Mutating a minibinder against a Halobacteroidaceae metal-binding transcriptional regulator

Target sequence: MFLKKIEVETIRRCGADKTKIRFRTRPSTDISELLPYLNATYPDSIYYAKKPSLELKKDDAVILLESEAIVLNELSNTTQGIKLIDWVKEEINRVYKNKDQIEPDYTSKENLSVPELYKNLPQLNCSECGEVTCLAFATKFVKGEYELEACSPLFTDDYQGIRERLEDYI

Starting binder, 84 residues: MSLEEEFLKKVEELKKNNPGLSLEDLEWDIEDLESDALKENGFSIKETKEIMRGLGYGHSPEELEQLYSDVIEPIIEDLKRKNQ

Co-folded model of the target and the binder:
């Protein structure tokens, strides 16, 4: 068994939504080599090769996997946290056991910075794309949830120079 | 005092009150200060979550200063204009 234990180190309320809790945990071994294999398994995951880290969503919770830490966010209660810890441990060990049968996916998001993208948007916060702020739009654009054309002001004459610079950046 | 200046002052107070701890040890306390500042300046819980995830985690104080001046302050100023 590759990963023998995940130890809970800290439990706190989430900062943004204090009705939710978060777990900081420590895996008994470095899990970083398995992150590309998990990335290949979960198409909605987000891999950051430089850290390295992988973000997963499961049962409305957000799970951040790093080389020596696993953080569970947006938990409704401690029972959900314990259940998800067991699930993560099982998935890591399953992926390790089946490494020869899984093609790792090293596709990473470090090439497109959300803050830098935001600086090159109109910053109108007009909500025409469906997001409340342009920062929220930028975040989801990096994740691939939007096309640039969803920011309609960007495609008007008033913003042609900004659009051209942004198109060169992305 | 700008939002950035207020935030950085609170981070310095946090470090002063915890002299044996690194910024990595205080990461969650710093994130709580960030999310509290956003909510106090009119962002909803949903907006605060999206902003925090878009900025990323584990920033140094210098990176946070740049992000607040380049990103967070402009959003807050724009929201103030829309509410007038």
């Amino acid at each position: 068994m590759f990963l023998k234990k995940i130890e809970v180190e800290t439990i706190r309320r989430c900062g943004a939504d204090k009705t939710k809790i978060r777990f900081r945990t420590r895996p008994s071994t470095d899990i970083s080599e398995l992150l590309p294999y998990l990335n290949a398994t979960y198409p909605d995951s987000i891999y950051y090769a430089k850290k390295p880290s992988l973000e997963l969503k499961k049962d409305d919770a957000v799970i951040l996997l790093e080389s020596e830490a696993i953080v569970l966010n947006e938990l409704s209660n401690t029972t959900q946290g314990i259940k998800l810890i067991d699930w993560v441990k099982e998935e890591i060990n399953r992926v390790y056991k089946n490494k020869d049968q899984i093609e790792p996916d090293y596709t990473s998001k470090e090439n497109l910075s959300v803050p830098e993208l935001y600086k090159n948007l109109p910053q109108l916060n007009c909500s025409e794309c469906g997001e409340v702020t342009c920062l929220a739009f930028a975040t989801k654009f990096v994740k691939g949830e939007y096309e640039l054309e969803a920011c309609s002001p960007l495609f008007t004459d008033d913003y042609q120079g900004i659009r051209e610079r942004l198109e060169d950046y992305i | 005092m700008s939002l950035e200046e207020e935030f950085l002052k609170k981070v310095e107070e946090l470090k002063k009150n915890n002299p044996g701890l690194s910024l990595e040890d205080l990461e969650w306390d710093i994130e709580d200060l960030e999310s509290d500042a956003l909510k106090e300046n009119g962002f909803s819980i949903k907006e605060t979550k999206e902003i925090m995830r878009g900025l990323g985690y584990g920033h140094s104080p210098e990176e946070l200063e740049q992000l607040y001046s380049d990103v967070i302050e402009p959003i807050i100023e724009d929201l103030k204009r829309k509410n007038q």

The target was a regulator, possibly one domain of it, annotated with a putative Fe-S cluster and an ArsR family DNA-binding domain. Binder helix 2 lay across target strands bearing R12, R22 and R24. Helices 3 and 4 reached the target's A16 and D17 loop and a helical patch around P115, Y118 and L135. All structures and binding outcomes here were computed, not measured. Below, mutated residues belong to the binder, and the residues they contact belong to the target.

Candidate 1 combined E27V, D32R and I72V. E27 had formed a salt bridge with target R24, D32 had bridged to R12 and R22, and I72 had grazed L135. The prediction read: probably a worse binder. The candidate could not be placed reliably, and the starting design remained the baseline. Removing two acids and adding an arginine opposite the target's arginines plausibly turned attraction into repulsion.

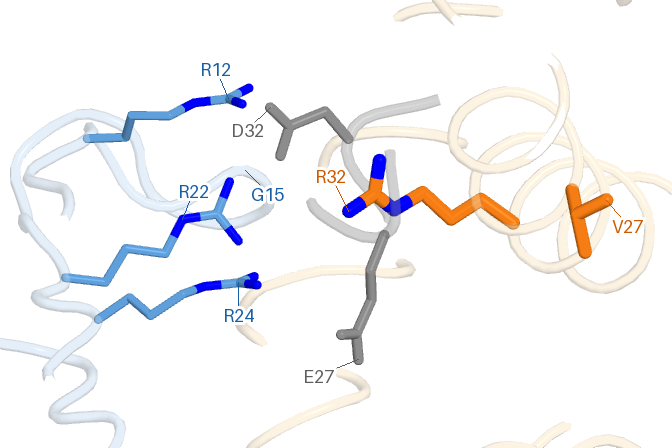
D32R and E27V overlaid on the earlier pose near target R12, G15, R22 and R24, with old side chains gray, new ones orange and target residues blue. Here and below, any dashes link polar atoms that lie close in one sampled model; a bond that most other predictions lack is treated as absent in the text.

Candidate 2 carried E47L and P74W. E47 had brushed target V132, and P74 had brushed Y118. Our model estimated that the pair diminished binding, and it found no dependable pose. Such light contacts did little to explain the loss, and the baseline stood.

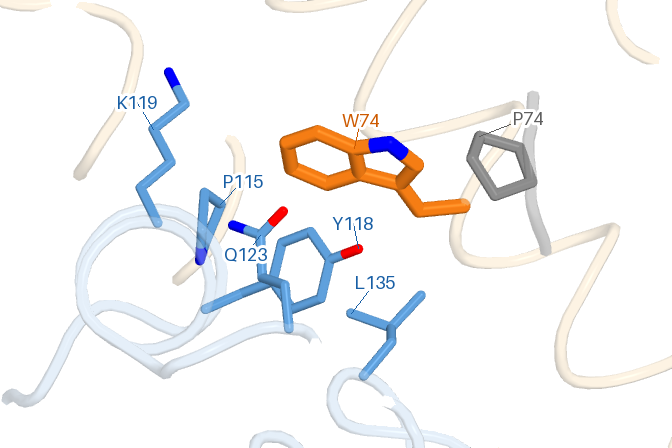
P74W with target P115, Y118, K119, Q123 and L135.

Candidate 3 paired E47R, at the edge of target V132, with I75S, where isoleucine had rested against Y118 and L135. Binding was expected to decrease relative to the baseline, which was kept. Placement was again uncertain. A polar serine may have suited the hydrophobic patch poorly, but the charge reversal at 47 could also have been responsible.

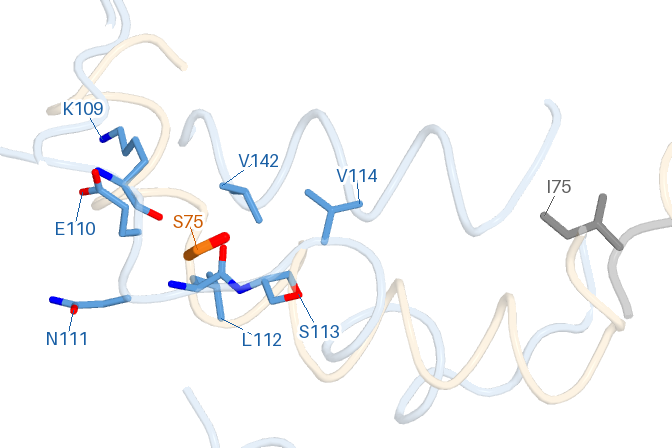
I75S overlaid on the earlier pose, with target K109 through V114 and V142 drawn.

Candidate 4 introduced E27K and E50Y. E27 had paired with target R24, while E50 had lightly touched A136, T139 and K140. These mutations were predicted to impair binding, gave no trustworthy pose and were dropped. Both removed an acid near a basic target residue, which probably weakened the charge match.

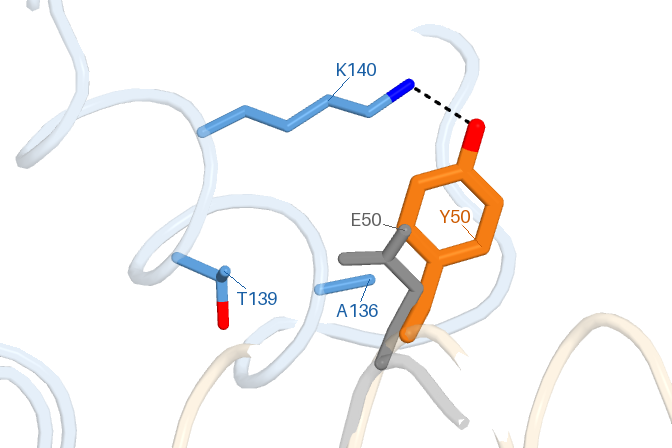
E50Y with target A136, T139 and K140.

Candidate 5 carried Y57H, in a loop, and L79K, in helix 4. Neither old residue had made steady contact with the target. The change seemed to help predicted binding greatly, and it became the baseline. H57 only grazed target K51, and K79 had no steady partner, so the contacts did not account for a gain this large.

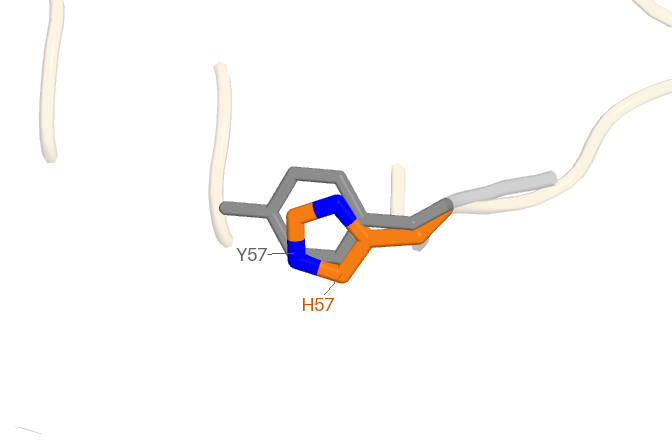
Y57H, with no target residue close enough to draw.

Candidate 6 combined K49Y and K82M. K49 had lain against target A16 and formed a salt bridge with E74, while K82 had brushed N125. The computed result was a large setback, with no reliable pose, and both lysines stayed. Tyrosine could not replace the charge pairing with E74, a plausible but unisolated cause.

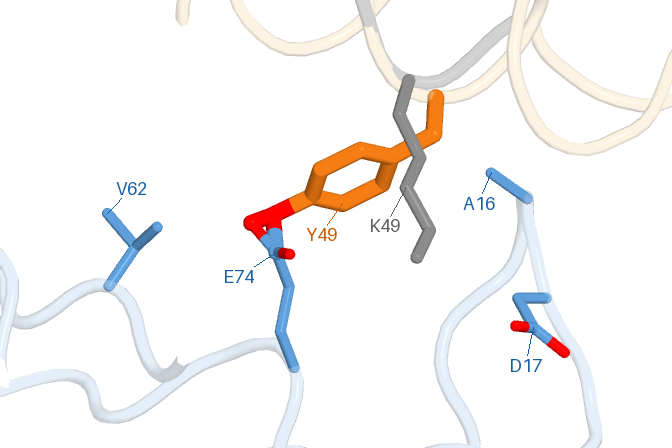
K49Y with target A16, D17, V62 and E74.

Candidate 7 introduced K46E and I75A. K46 had lacked a steady partner, and I75 had sat against target Y118 and L135. The prediction read: probably a better binder. This became the baseline. E46 made no steady contact, while A75 still met L135 and had a backbone hydrogen bond with Y118. Elsewhere, binder E24 and D25 engaged target R24, and binder E31 lost its bridge to R22. The added negative charge may have suited this largely basic site.

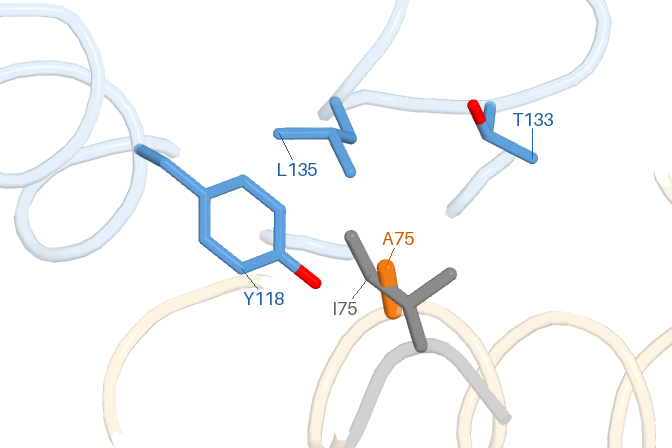
I75A with target Y118, T133 and L135.

Candidate 8 paired D29I with E47Q. D29 had bridged to target R12, and E47 had skimmed V132. Our model estimated that binding fell sharply, leaving the pose unresolved and the baseline unchanged. Losing the R12 bridge was a likely contributor. However, leucine, arginine and glutamine at 47 had now all appeared in losing candidates, so that glutamate may have mattered too.

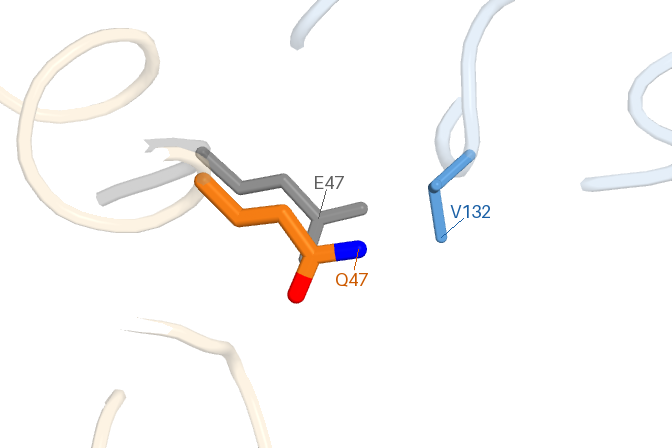
E47Q with target V132.

Candidate 9 carried E31N, F43R and L55A. E31 had grazed target R22, F43 had leaned on T133, and L55 had covered V114 and P115. Binding was expected to drop far below the baseline, and none of the three was kept. No convincing pose emerged. Giving up two hydrophobic side chains at the interface probably cost packing.

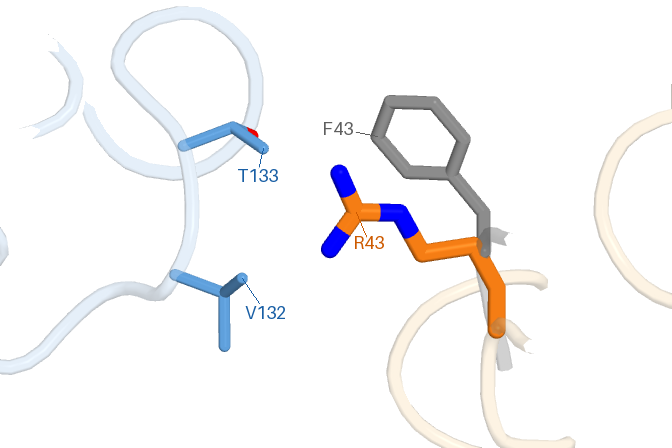
F43R overlaid on the earlier pose near target V132 and T133.

Candidate 10 combined D32E and K79Q. D32 had bridged to target R12 and R22, and K79 by then lightly touched V132 and T133. The pair was predicted to impair binding severely and was discarded. E32 bridged to K18 instead, and Q79 only brushed T133. Binder E27 and E31 picked up bridges to R24 and R22, while D25 lost its bridge to R24. The longer acid apparently rearranged the network, suggesting that reach mattered as well as charge.

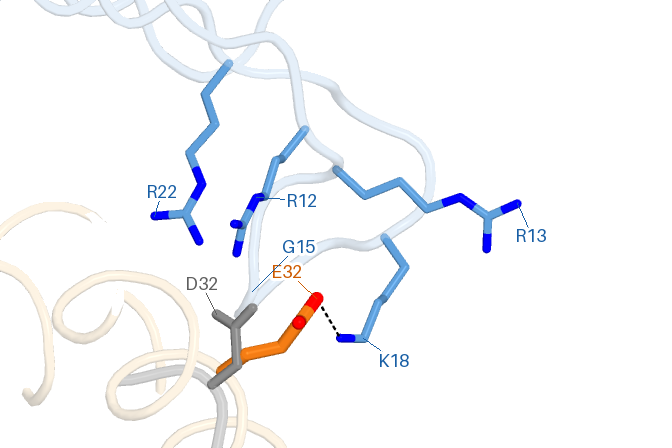
D32E with target R12, R13, G15, K18 and R22.

Candidate 11 introduced Y68F, D70E and A75I. Y68 had made no steady contact, D70 had lain against target K119 in a salt bridge, and A75 had met Y118 and L135. In the prediction the change seemed to help, and it became the baseline. F68 had no steady partner, E70 kept the K119 contacts, and the restored I75 held L135 without the backbone bond to Y118. Binder H57 settled against target Y48 and K51 and hydrogen bonded to S53. That loop contact may have contributed, though no single mutation could be credited.

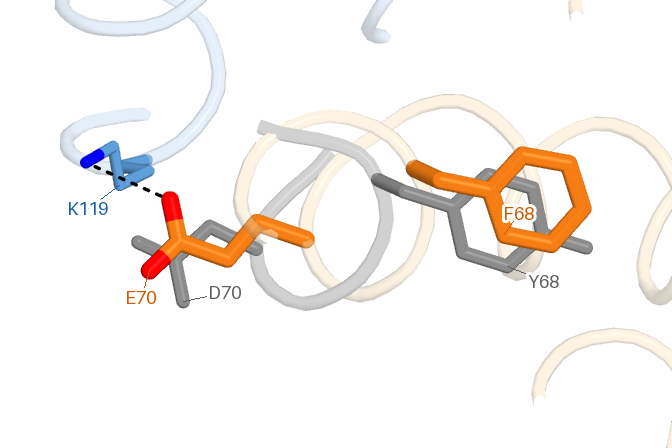
D70E and Y68F with target K119.

Candidate 12 paired S35H with I45L. S35 had skimmed target G15 and A16, and I45 had rested on D17. The computed result was a large setback, so the baseline held. H35 pressed against A16, and L45 met A16 and D17. However, binder K39 lost its hydrogen bond to the G15 backbone, and T48 lost A16. The new side chains may have crowded their neighbors off this target loop.

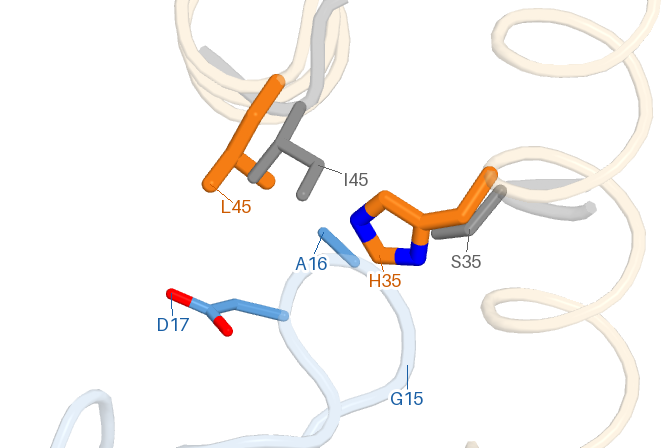
I45L and S35H with target G15, A16 and D17.

Candidate 13 carried L8K and E13D in helix 1, where neither residue had steadily touched the target. The prediction read: probably a neutral change. The new residues also stayed clear of the target, which likely explained the result, although binder E24 gained a bridge to target R26. The mutations were not carried forward.

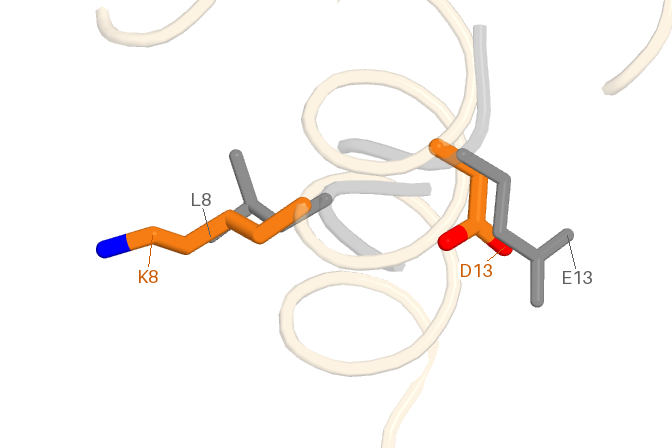
L8K and E13D, with no target residue close enough to draw.

Candidate 14 combined E24R and W28F. E24 had lain against target R24, and W28 had spanned T10, R12, R22 and R24. Our model estimated that binding was greatly diminished, and the baseline was retained. The new arginine still met target R24 and bridged to E66. F28 contacted R22, R24 and V71 but not T10 or R12, and binder D32 lost its R12 bridge. The smaller ring probably covered the strands less well, and the added positive charge may have compounded that.

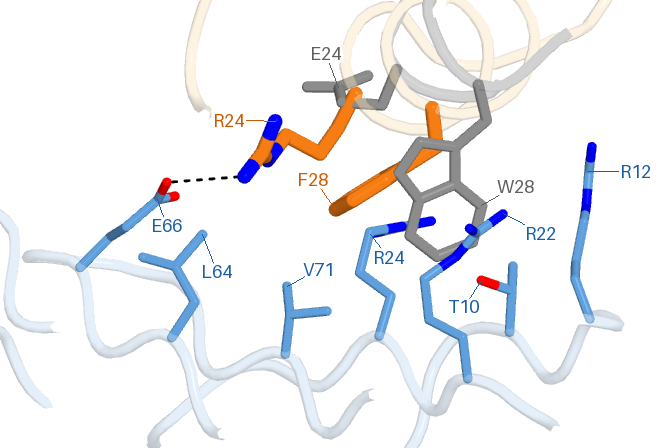
W28F and E24R with target T10, R12, R22, R24, L64, E66 and V71.

Candidate 15 introduced P74L and K82F. P74 had grazed target Y118, and K82 had grazed N125, V132 and T133. Binding was expected to decrease steeply, and neither mutation was kept. L74 lay against Y118 with a backbone hydrogen bond, and F82 sat on V132 and T133. But the pose shifted, and binder D25 lost its bridge to R24 while H57 lost its backbone bond with K51. The local packing apparently came at the expense of the wider fit.

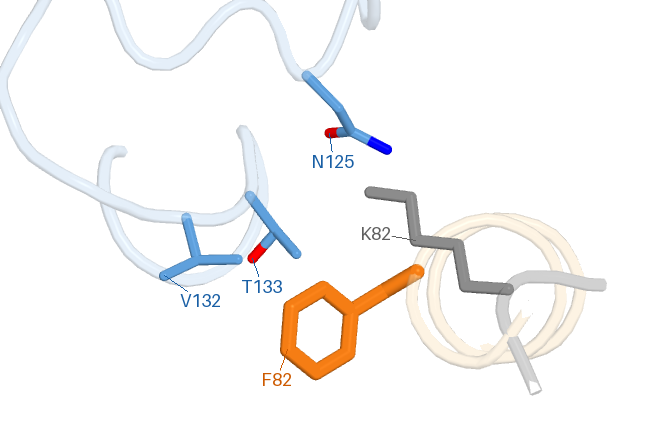
K82F with target N125, V132 and T133.

Candidate 16 paired E24D with E50W. E24 had contacted target R24, while E50 by then rested on T139 and bridged to K143. The pair was predicted to impair binding and was dropped. D24 stayed against R24 and added a backbone hydrogen bond. W50 met T139 and K140 without the K143 bridge, and binder H57 lost its packing against Y48 and K51. As with tyrosine at 50, an aromatic ring seemed a poor trade for an acid near lysines.

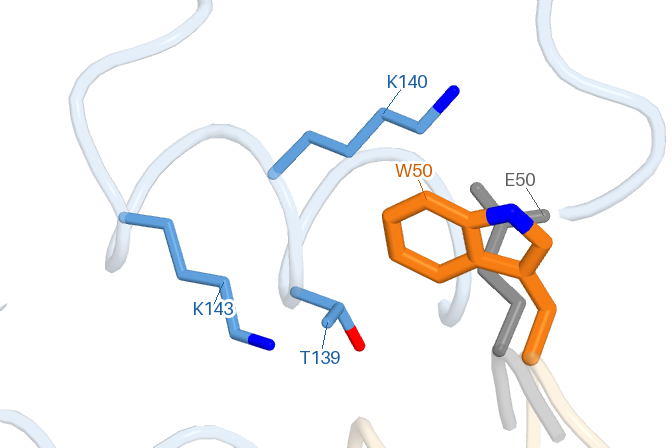
E50W with target T139, K140 and K143.

The best design was candidate 11, carrying K46E, Y57H, Y68F, D70E and L79K. It was predicted to bind far better than the start, with a confidently modelled interface.

Final binder: MSLEEEFLKKVEELKKNNPGLSLEDLEWDIEDLESDALKENGFSIEETKEIMRGLGHGHSPEELEQLFSEVIEPIIEDKKRKNQ

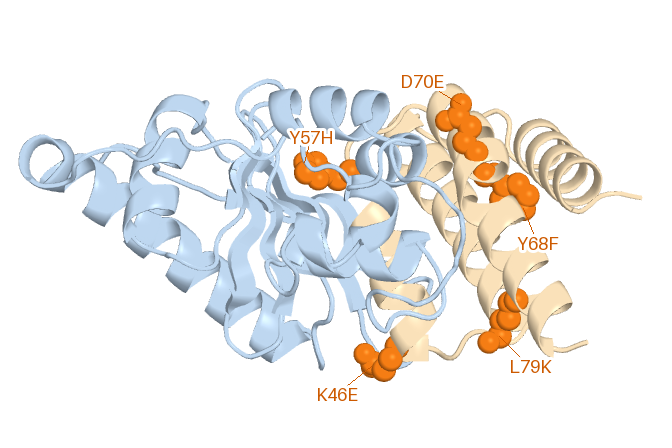
The final complex, with the target pale blue, the binder pale orange and side chains that differ from the start as orange spheres.

On the target's arginine-rich strands, the predictions favored a broad aromatic flanked by acids: binder W28, with D25 pairing with target R24, D29 with R12, and the short D32 with R12 and R22. At the target's G15 to D17 loop they favored a small residue at binder 35, with K39, I45 and T48 undisturbed and K49 reaching target E74. Binder H57 fitted against target Y48, K51 and S53.

On the helical patch, they favored aliphatic side chains at binder 51, 55, 67, 71 and 75 against target P115 and L135, with alanine also tolerated at 75. Acids at binder 50 and 70 matched target K143 and K119, and D78 hydrogen bonded to N125.

The predictions disfavored positive charge facing the target's arginines, replacement of binder E47, and large hydrophobic substitutions at 50, 74 and 82. Because mutations always came in groups, these single-position preferences remained inferences.